Nanobody substitutions against the relaxase TraA

The target is the Ti-type conjugative transfer relaxase TraA from Sphingobium yanoikuyae.

Target sequence: MKGGIHRISSDRFIADWQSSDSQRQALSRSGDHNASGKVREAMAGMAKGLERDPQLESLLRNRTQELGLSSQSGQSLSQDLQRHLGRSLGRGLGL

Starting nanobody, numbered sequentially along the chain: DVQLQASGGGSVQAGGSLRLSCVASQNIPSNSAMGWYRQVPGSQRERVALILKLRTIYAGSVEGRFTISRDNAKNSIYLQMNNLKPEDSAVYYCRAFDYGDYWGQGTQVTVSS

Predicted structure:
């Protein structure tokens, strides 16, 4: 089941996203909302980068549960990921 | 399961430098979240510097004077502290927080004017 260079790139994106999301949440739980917000901004930049990498974006569409998305939408993966970051952060913290 | 050993503290005069080290008991992946915190008696621990997957973060009071770094071959992070001021006096703790939340015992830094 090896996907060559494209599989390696999508695996790397998912690993970086998951580790950064874990770090963002850990900073929030310890009360460091400033640092958590800076991680969220960096993750939003990763998501926007998909707008310039359609091959990677296409591979990731088959793996959206690994990125924390539970539903499909008619919008781009970049927008779904950015919406997920906003939903999980701003509403619970009042920021 | 992960044990963190901080060292390198001591007494210096204002304007001096110290380098703190933190060694982990196990291999720490290169993208692991680690950092330095400090505490003066009667206060909560404050974040000094973090080395994270996507970026490095500093407290405003130390930016430009302190540098966090990582050496994966030695399972270590460091804090280079330059131009030290008396208000930098504190116990410094290292932290690792990707899988679980682990703290070192701390190392005292004392800066005299």
């Amino acid at each position: 089941m090896k996907g060559g260079i494209h599989r390696i790139s999508s695996d790397r994106f998912i690993a970086d996203w998951q580790s950064s999301d874990s770090q963002r949440q850990a900073l929030s739980r310890s009360g460091d909302h400033n640092a958590s917000g800076k991680v969220r901004e960096a993750m939003a930049g990763m998501a926007k980068g998909l707008e310039r990498d359609p091959q990677l974006e296409s591979l990731l569409r088959n793996r959206t549960q690994e990125l924390g998305l539970s539903s499909q939408s008619g919008q781009s993966l970049s927008q779904d990921l950015q919406r997920h970051l906003g939903r999980s952060l701003g509403r619970g913290l009042g920021l | 399961d992960v044990q963190l050993q901080a060292s390198g503290g001591g007494s210096v005069q204002a304007g001096g430098s110290l380098r703190l080290s933190c060694v982990a008991s196990q291999n720490i992946p290169s993208n692991s979240a680690m950092g330095w915190y400090r505490q003066v008696p009667g206060s909560q621990r404050e974040r000094v510097a973090l080395i994270l997957k996507l970026r490095t973060i500093y407290a405003g009071s130390v930016e430009g004077r302190f540098t966090i770094s990582r050496d994966n071959a030695k399972n270590s992070i460091y804090l280079q502290m330059n131009n030290l001021k008396p208000e930098d006096s504190a116990v410094y703790y290292c932290r690792a927080f990707d899988y679980g939340d682990y703290w070192g015992q701390g190392t005292q830094v004392t800066v005299s004017s």

All structures and binding outcomes here are computed predictions, not measurements.

Variant 1. A33S replaces a CDR1 alanine that rests against target Q23. With this substitution, the binder's predicted hold on the target loosens sharply. No reliable bound arrangement emerges, so the new contacts are unknown, though a hydroxyl may be poorly tolerated at this spot. The starting design remains the template, the best design so far.

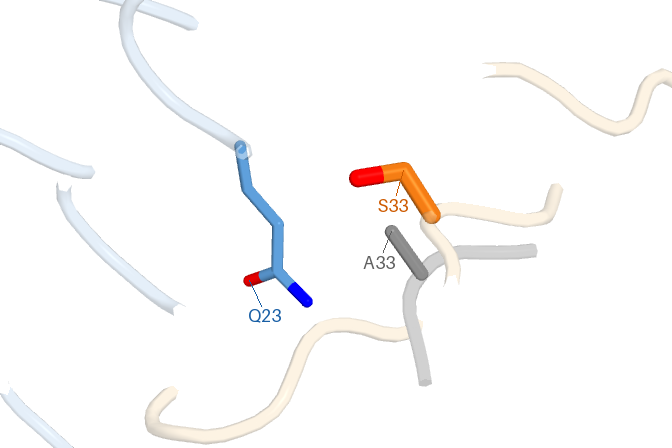
A33S near target Q23, with the old side chain in gray, the new one in orange and the target in blue. These views use one predicted model apiece and draw its polar contacts as dashes; some don't hold up in repeat predictions, and the text doesn't count them.

Variant 2. R55A shortens a CDR2 arginine that lies against target K38 and hydrogen-bonds to its backbone. The modeled complex seems about as tightly bound as the template. Alanine makes no lasting target contact, which suggests that the arginine gives little net benefit, perhaps because its positive charge sits near a lysine. The template stays.

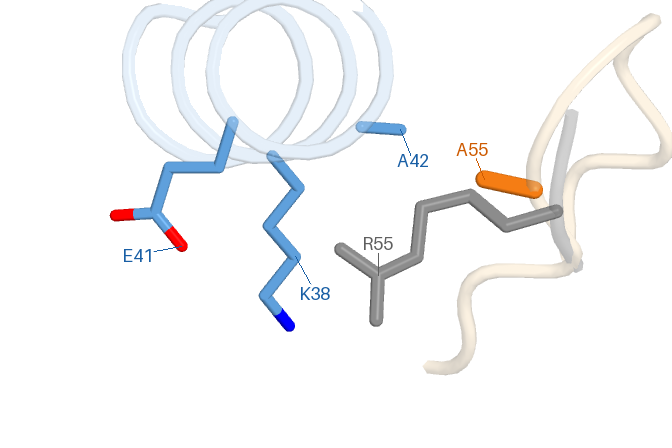
R55A beside target K38, E41 and A42.

Variant 3. N31Q+L54V+R55Y+F97R alters all three CDRs. In the template, N31 hydrogen-bonds through backbone to target Q23, and L54 nestles among target S20, A42, M43 and M46. Binder R55 meets target K38, and F97 covers target A26 and L27. Together the substitutions greatly weaken predicted binding and are dropped. The binder cannot be placed with confidence. Lost hydrophobic packing at 54 and 97 is a plausible cause, but no single change can be blamed.

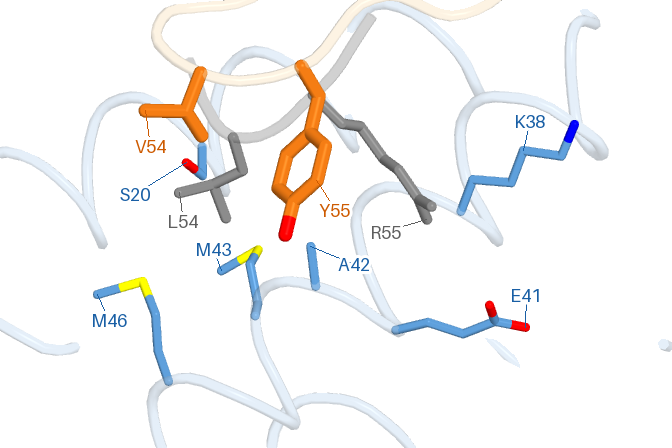
L54V and R55Y, laid onto the earlier design's pose, with target S20, K38, A42, M43 and M46.

Variant 4. R55I puts a branched hydrocarbon in place of the arginine that contacts target K38. The binder is predicted to outperform the template. I55 gives up the hydrogen bond but still leans on target K38 and adds V39. A nonpolar side chain probably suits the valine and the lysine's hydrocarbon stem, provided it reaches farther than alanine. This variant becomes the template.

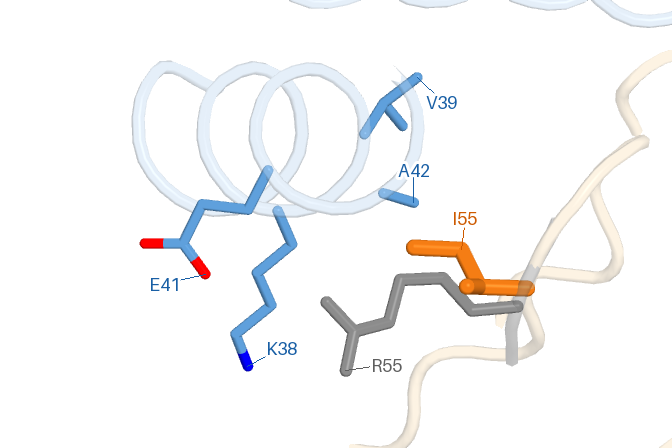
R55I with target K38, V39, E41 and A42.

Variant 5. I55L exchanges the isoleucine lying on target K38 and V39 for its isomer. The predicted hold on the target is essentially unchanged. Leucine touches the same residues, so nonpolar bulk seems to matter more here than where the side chain branches. The template keeps I55.

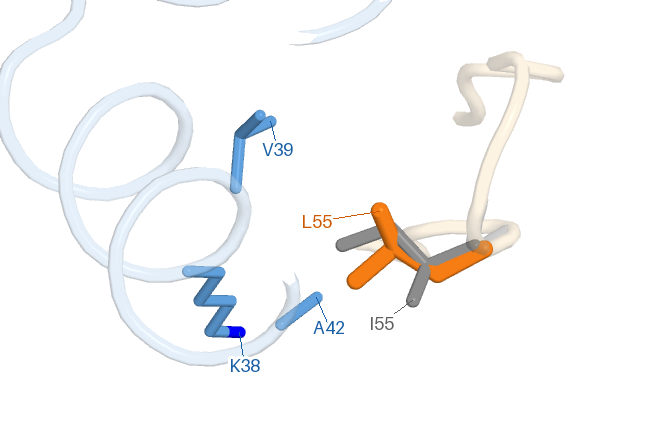
I55L against target K38, V39 and A42.

Variant 6. L54H replaces the CDR2 leucine seated among target S20, A42, M43 and M46. The modeled complex seems far more loosely bound. Histidine leaves that patch and only grazes target D16. Binder K53 also loses its backbone hydrogen bond to target Q23, and I55 comes away from target K38. The polar ring likely fits poorly against the methionine-rich surface and unsettles the loop. L54 stays.

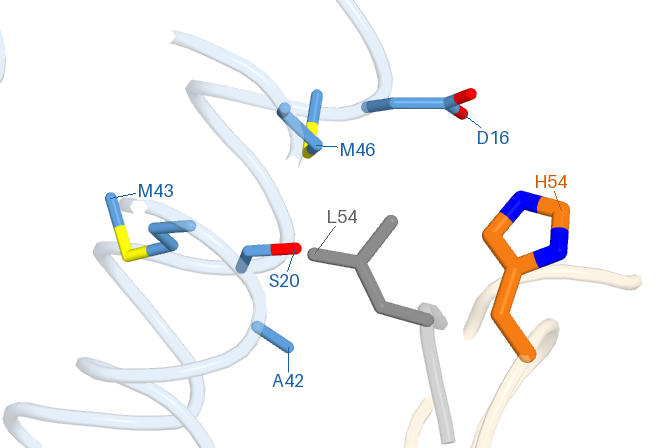
L54H with target D16, S20, A42, M43 and M46.

Variant 7. L52G removes a CDR2 side chain that presses against target Q23. The substitution weakens predicted binding and is not kept. Glycine has no stable target contact. Binder N31 gains hydrogen bonds to target A15 and S19, but those from R47 to target N34 and from the K53 backbone to target Q23 disappear, as does the contact of L54 with target S20. These scattered changes suggest that L52 helps set how the binder sits.

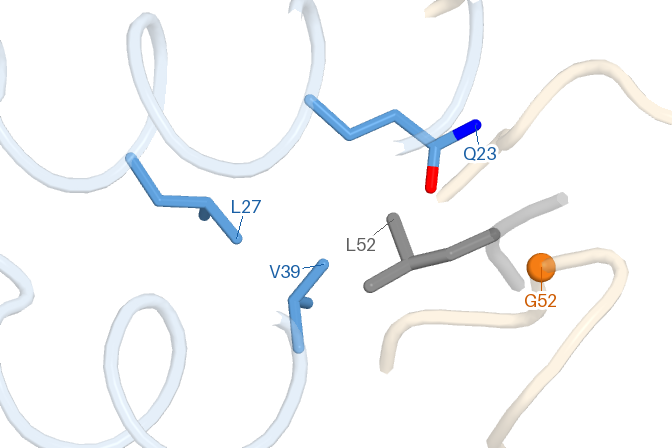
L52G near target Q23, L27 and V39.

Variant 8. K53E reverses the charge of a CDR2 lysine that forms a salt bridge with target D16, touches S19 and makes a backbone hydrogen bond to Q23. The binder is predicted to perform like the template. Glutamate preserves the packing and the backbone bond while bringing a like charge close to target D16. The salt bridge therefore appears to contribute little. The template is unchanged.

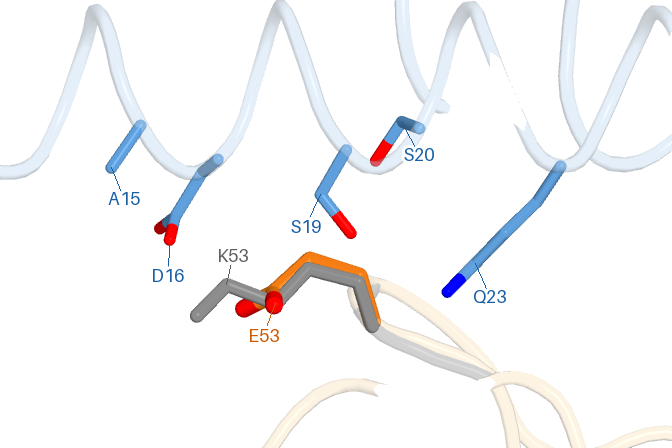
K53E facing target D16, S19, S20 and Q23.

Variant 9. K53V trades the same lysine, paired with target D16, for a short nonpolar residue. The predicted hold on the target tightens. Valine retains the backbone bond to target Q23 and fits against D16, S19, S20 and Q23, while binder I55 now reaches target A42. Compact packing on this helix is probably worth more than a flexible side chain of either charge. K53V joins R55I in the template.

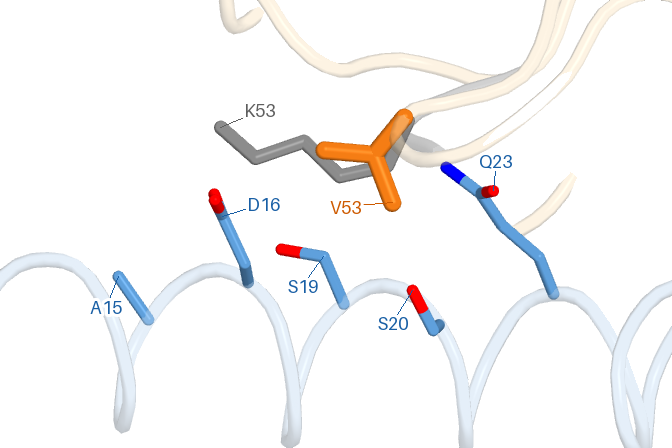
K53V alongside target D16, S19, S20 and Q23.

Variant 10. N31S shortens a CDR1 residue that has a backbone hydrogen bond to target Q23. The modeled complex seems just as tightly bound. Serine makes the same bond, as is reasonable for an interaction that does not use the binder's side chain. The template keeps N31.

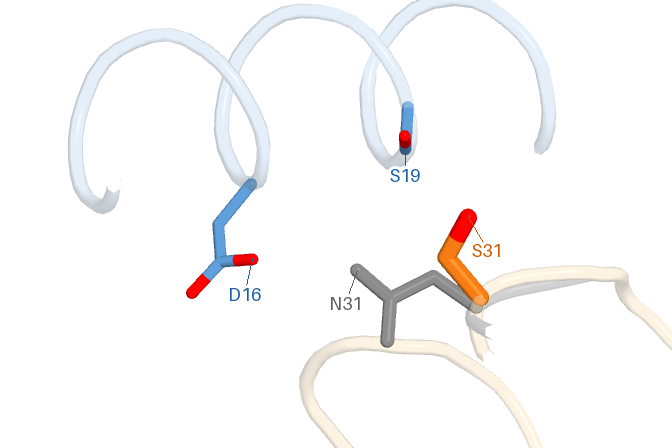
N31S with target D16 and S19.

Variant 11. D98N neutralizes a CDR3 aspartate that touches and hydrogen-bonds to target Q23. The substitution leaves predicted binding about as it is. Asparagine still contacts target Q23 but bonds to S22 instead. Binder N31 picks up target S19, while V53 loses target S20, so gains and losses may cancel. The variant is not adopted.

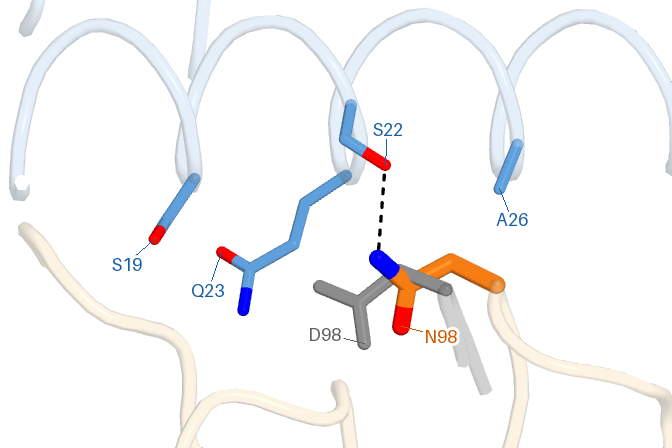
D98N near target S19, S22, Q23 and A26.

Variant 12. S32D adds a negative charge at a CDR1 position that only brushes target Q23. The binder is predicted to perform on a par with the template. The aspartate is just as peripheral, which may explain the tolerance, and binder D98 loses its hydrogen bond to target Q23 at no evident cost. The template retains S32.

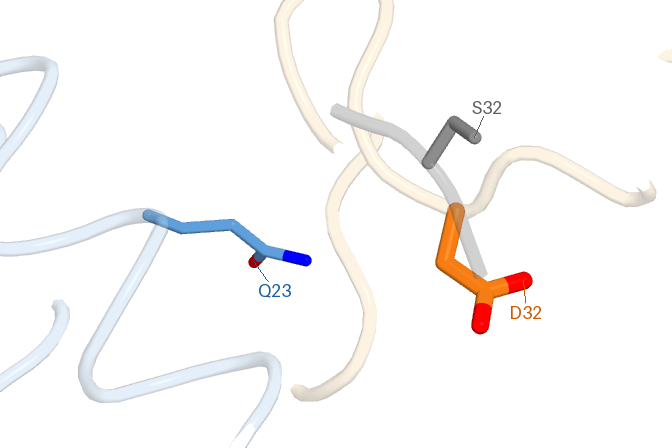
S32D next to target Q23.

Variant 13. S30A+A33V+D98N+Y99E changes CDR1 and CDR3 together. Binder A33 and D98 both contact target Q23, whereas binder S30 and Y99 have no persistent target partner. With these substitutions, the predicted hold tightens. A30 makes a backbone hydrogen bond to target Q23, and V33 spans target Q23 and L27. N98 bonds to target S22 and R29 and rests on A26, while E99 stays unengaged. Binder N31 shifts from target Q23 to S19 and S22, and V53 loses target S19 and S20. The added nonpolar contact and rearranged hydrogen bonds may both help, but the credit cannot be divided, and D98N alone is neutral. All four substitutions enter the template.

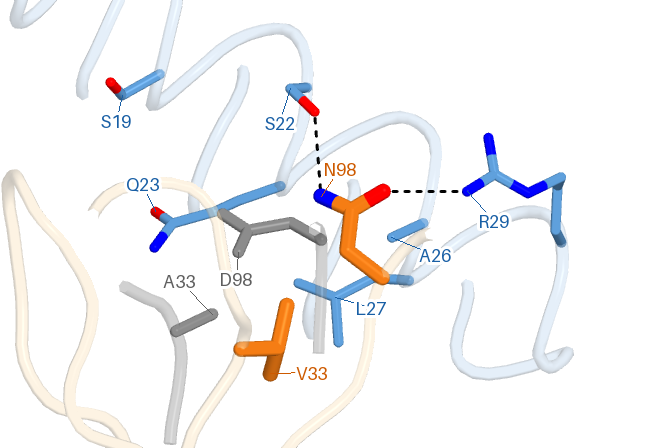
D98N and A33V with target S22, Q23, A26, L27 and R29.

Variant 14. N31V replaces an asparagine that now lies against target S19 and S22 and hydrogen-bonds to the latter. The modeled complex seems about as tightly bound. Valine touches both serines without the bond, and binder N98 gains one to the backbone of target S22. The lost bond is probably minor or compensated. N31 stays.

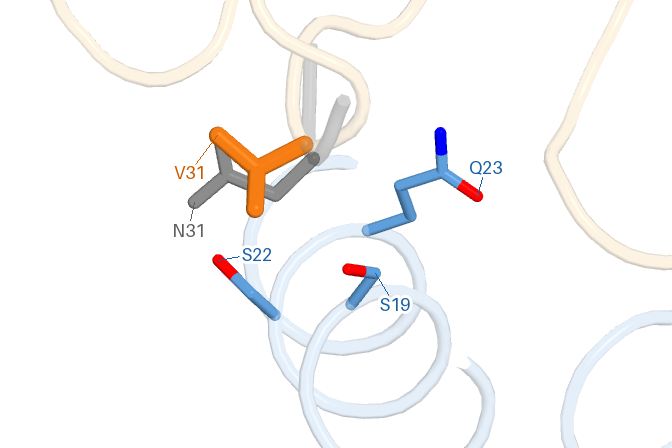
N31V beside target S19, S22 and Q23.

Variant 15. L52G strips the leucine contacting target Q23 from the updated template. The substitution weakens predicted binding here too. Glycine scarcely reaches target Q23, binder I55 loses target A42, and binder F97 loses target S30. Binder R47 is no longer near the like charge of target K38, but any relief apparently fails to offset the lost packing. L52 is retained.

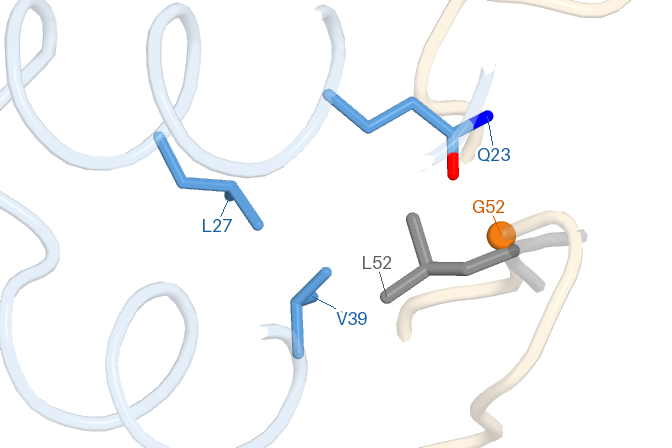
L52G with target Q23, L27 and V39.

Variant 16. L52Y puts a large aromatic residue in place of that same leucine beside target Q23. The binder is predicted to underperform the template by a wide margin. Tyrosine reaches target Q23, L27 and V39, but binder V33 loses target L27, and R47 loses its hydrogen bond to target N34. The ring may crowd its neighbors out of position. Taken with the glycine results, this suggests a space sized for leucine, which the template keeps.

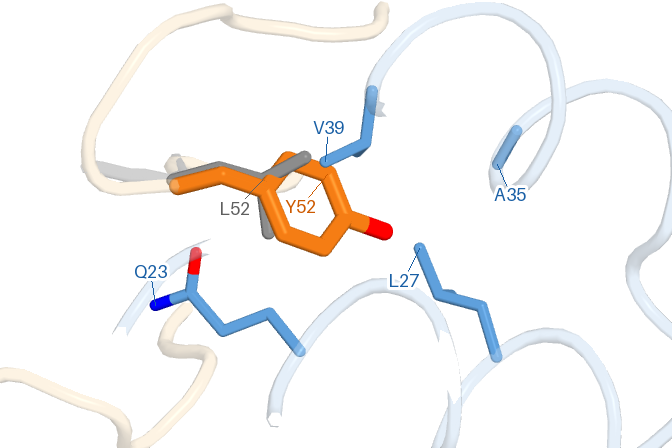
L52Y among target Q23, L27, A35 and V39.

Variant 17. I28L+N31S+S32T+E99G changes two binder residues with no lasting target contact, I28 and E99, and two at the interface. N31 engages target S19 and S22, and S32 now has a backbone hydrogen bond to target Q23. The predicted hold is essentially unchanged. L28 and G99 remain unengaged, S31 touches only target S19, and T32 preserves the backbone bond. Binder V53 loses its packing against target Q23, while R47 is no longer close to target K38. The substituted positions seem tolerant, although opposing effects could be hidden. The template stays.

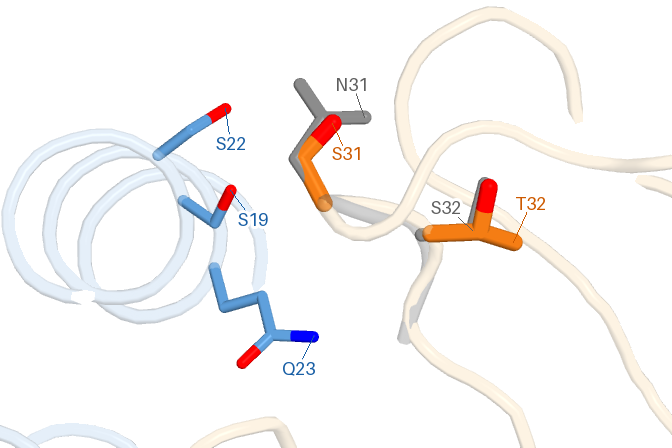
N31S and S32T with target S19, S22 and Q23.

The best design overall is variant 13, which carries S30A+A33V+K53V+R55I+D98N+Y99E. It has a confidently modeled interface and is predicted to bind far better than the starting nanobody.

Final sequence: DVQLQASGGGSVQAGGSLRLSCVASQNIPANSVMGWYRQVPGSQRERVALILVLITIYAGSVEGRFTISRDNAKNSIYLQMNNLKPEDSAVYYCRAFNEGDYWGQGTQVTVSS

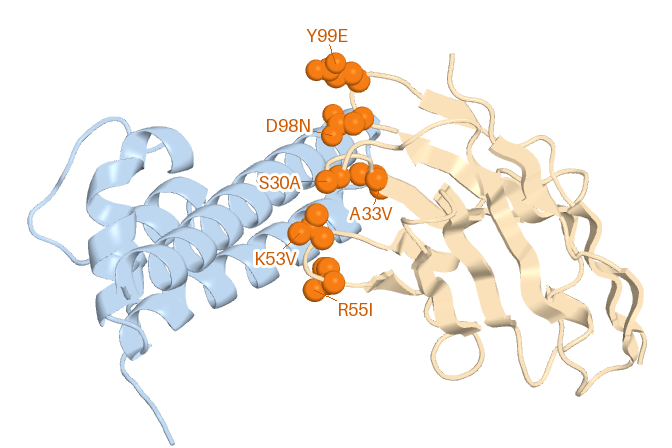
The whole final complex, with the target in pale blue, the binder in pale orange and the side chains that differ from the start as orange spheres.

The predictions favor a binder that lays aliphatic CDR2 side chains against the target's helices. That means leucine at 52 beside target Q23, valine at 53 near target D16, and leucine at 54 on target S20, A42, M43 and M46. Position 55 takes isoleucine or leucine against target K38 and V39. Binder I57 and F97 extend the nonpolar surface, and framework R47 pairs with target D32, although none of these three is tested alone.

Target Q23 is the polar hub, bonding to the binder's backbone at 30, 32 and 53. Nearby, the favored combination includes valine at 33 against target L27 and asparagine at 98 bonding to target S22 and R29. Binder positions 31 and 32 accept several side chains, and a salt bridge to target D16 appears dispensable. The predictions argue against serine at 33, histidine at 54, and either glycine or tyrosine at 52.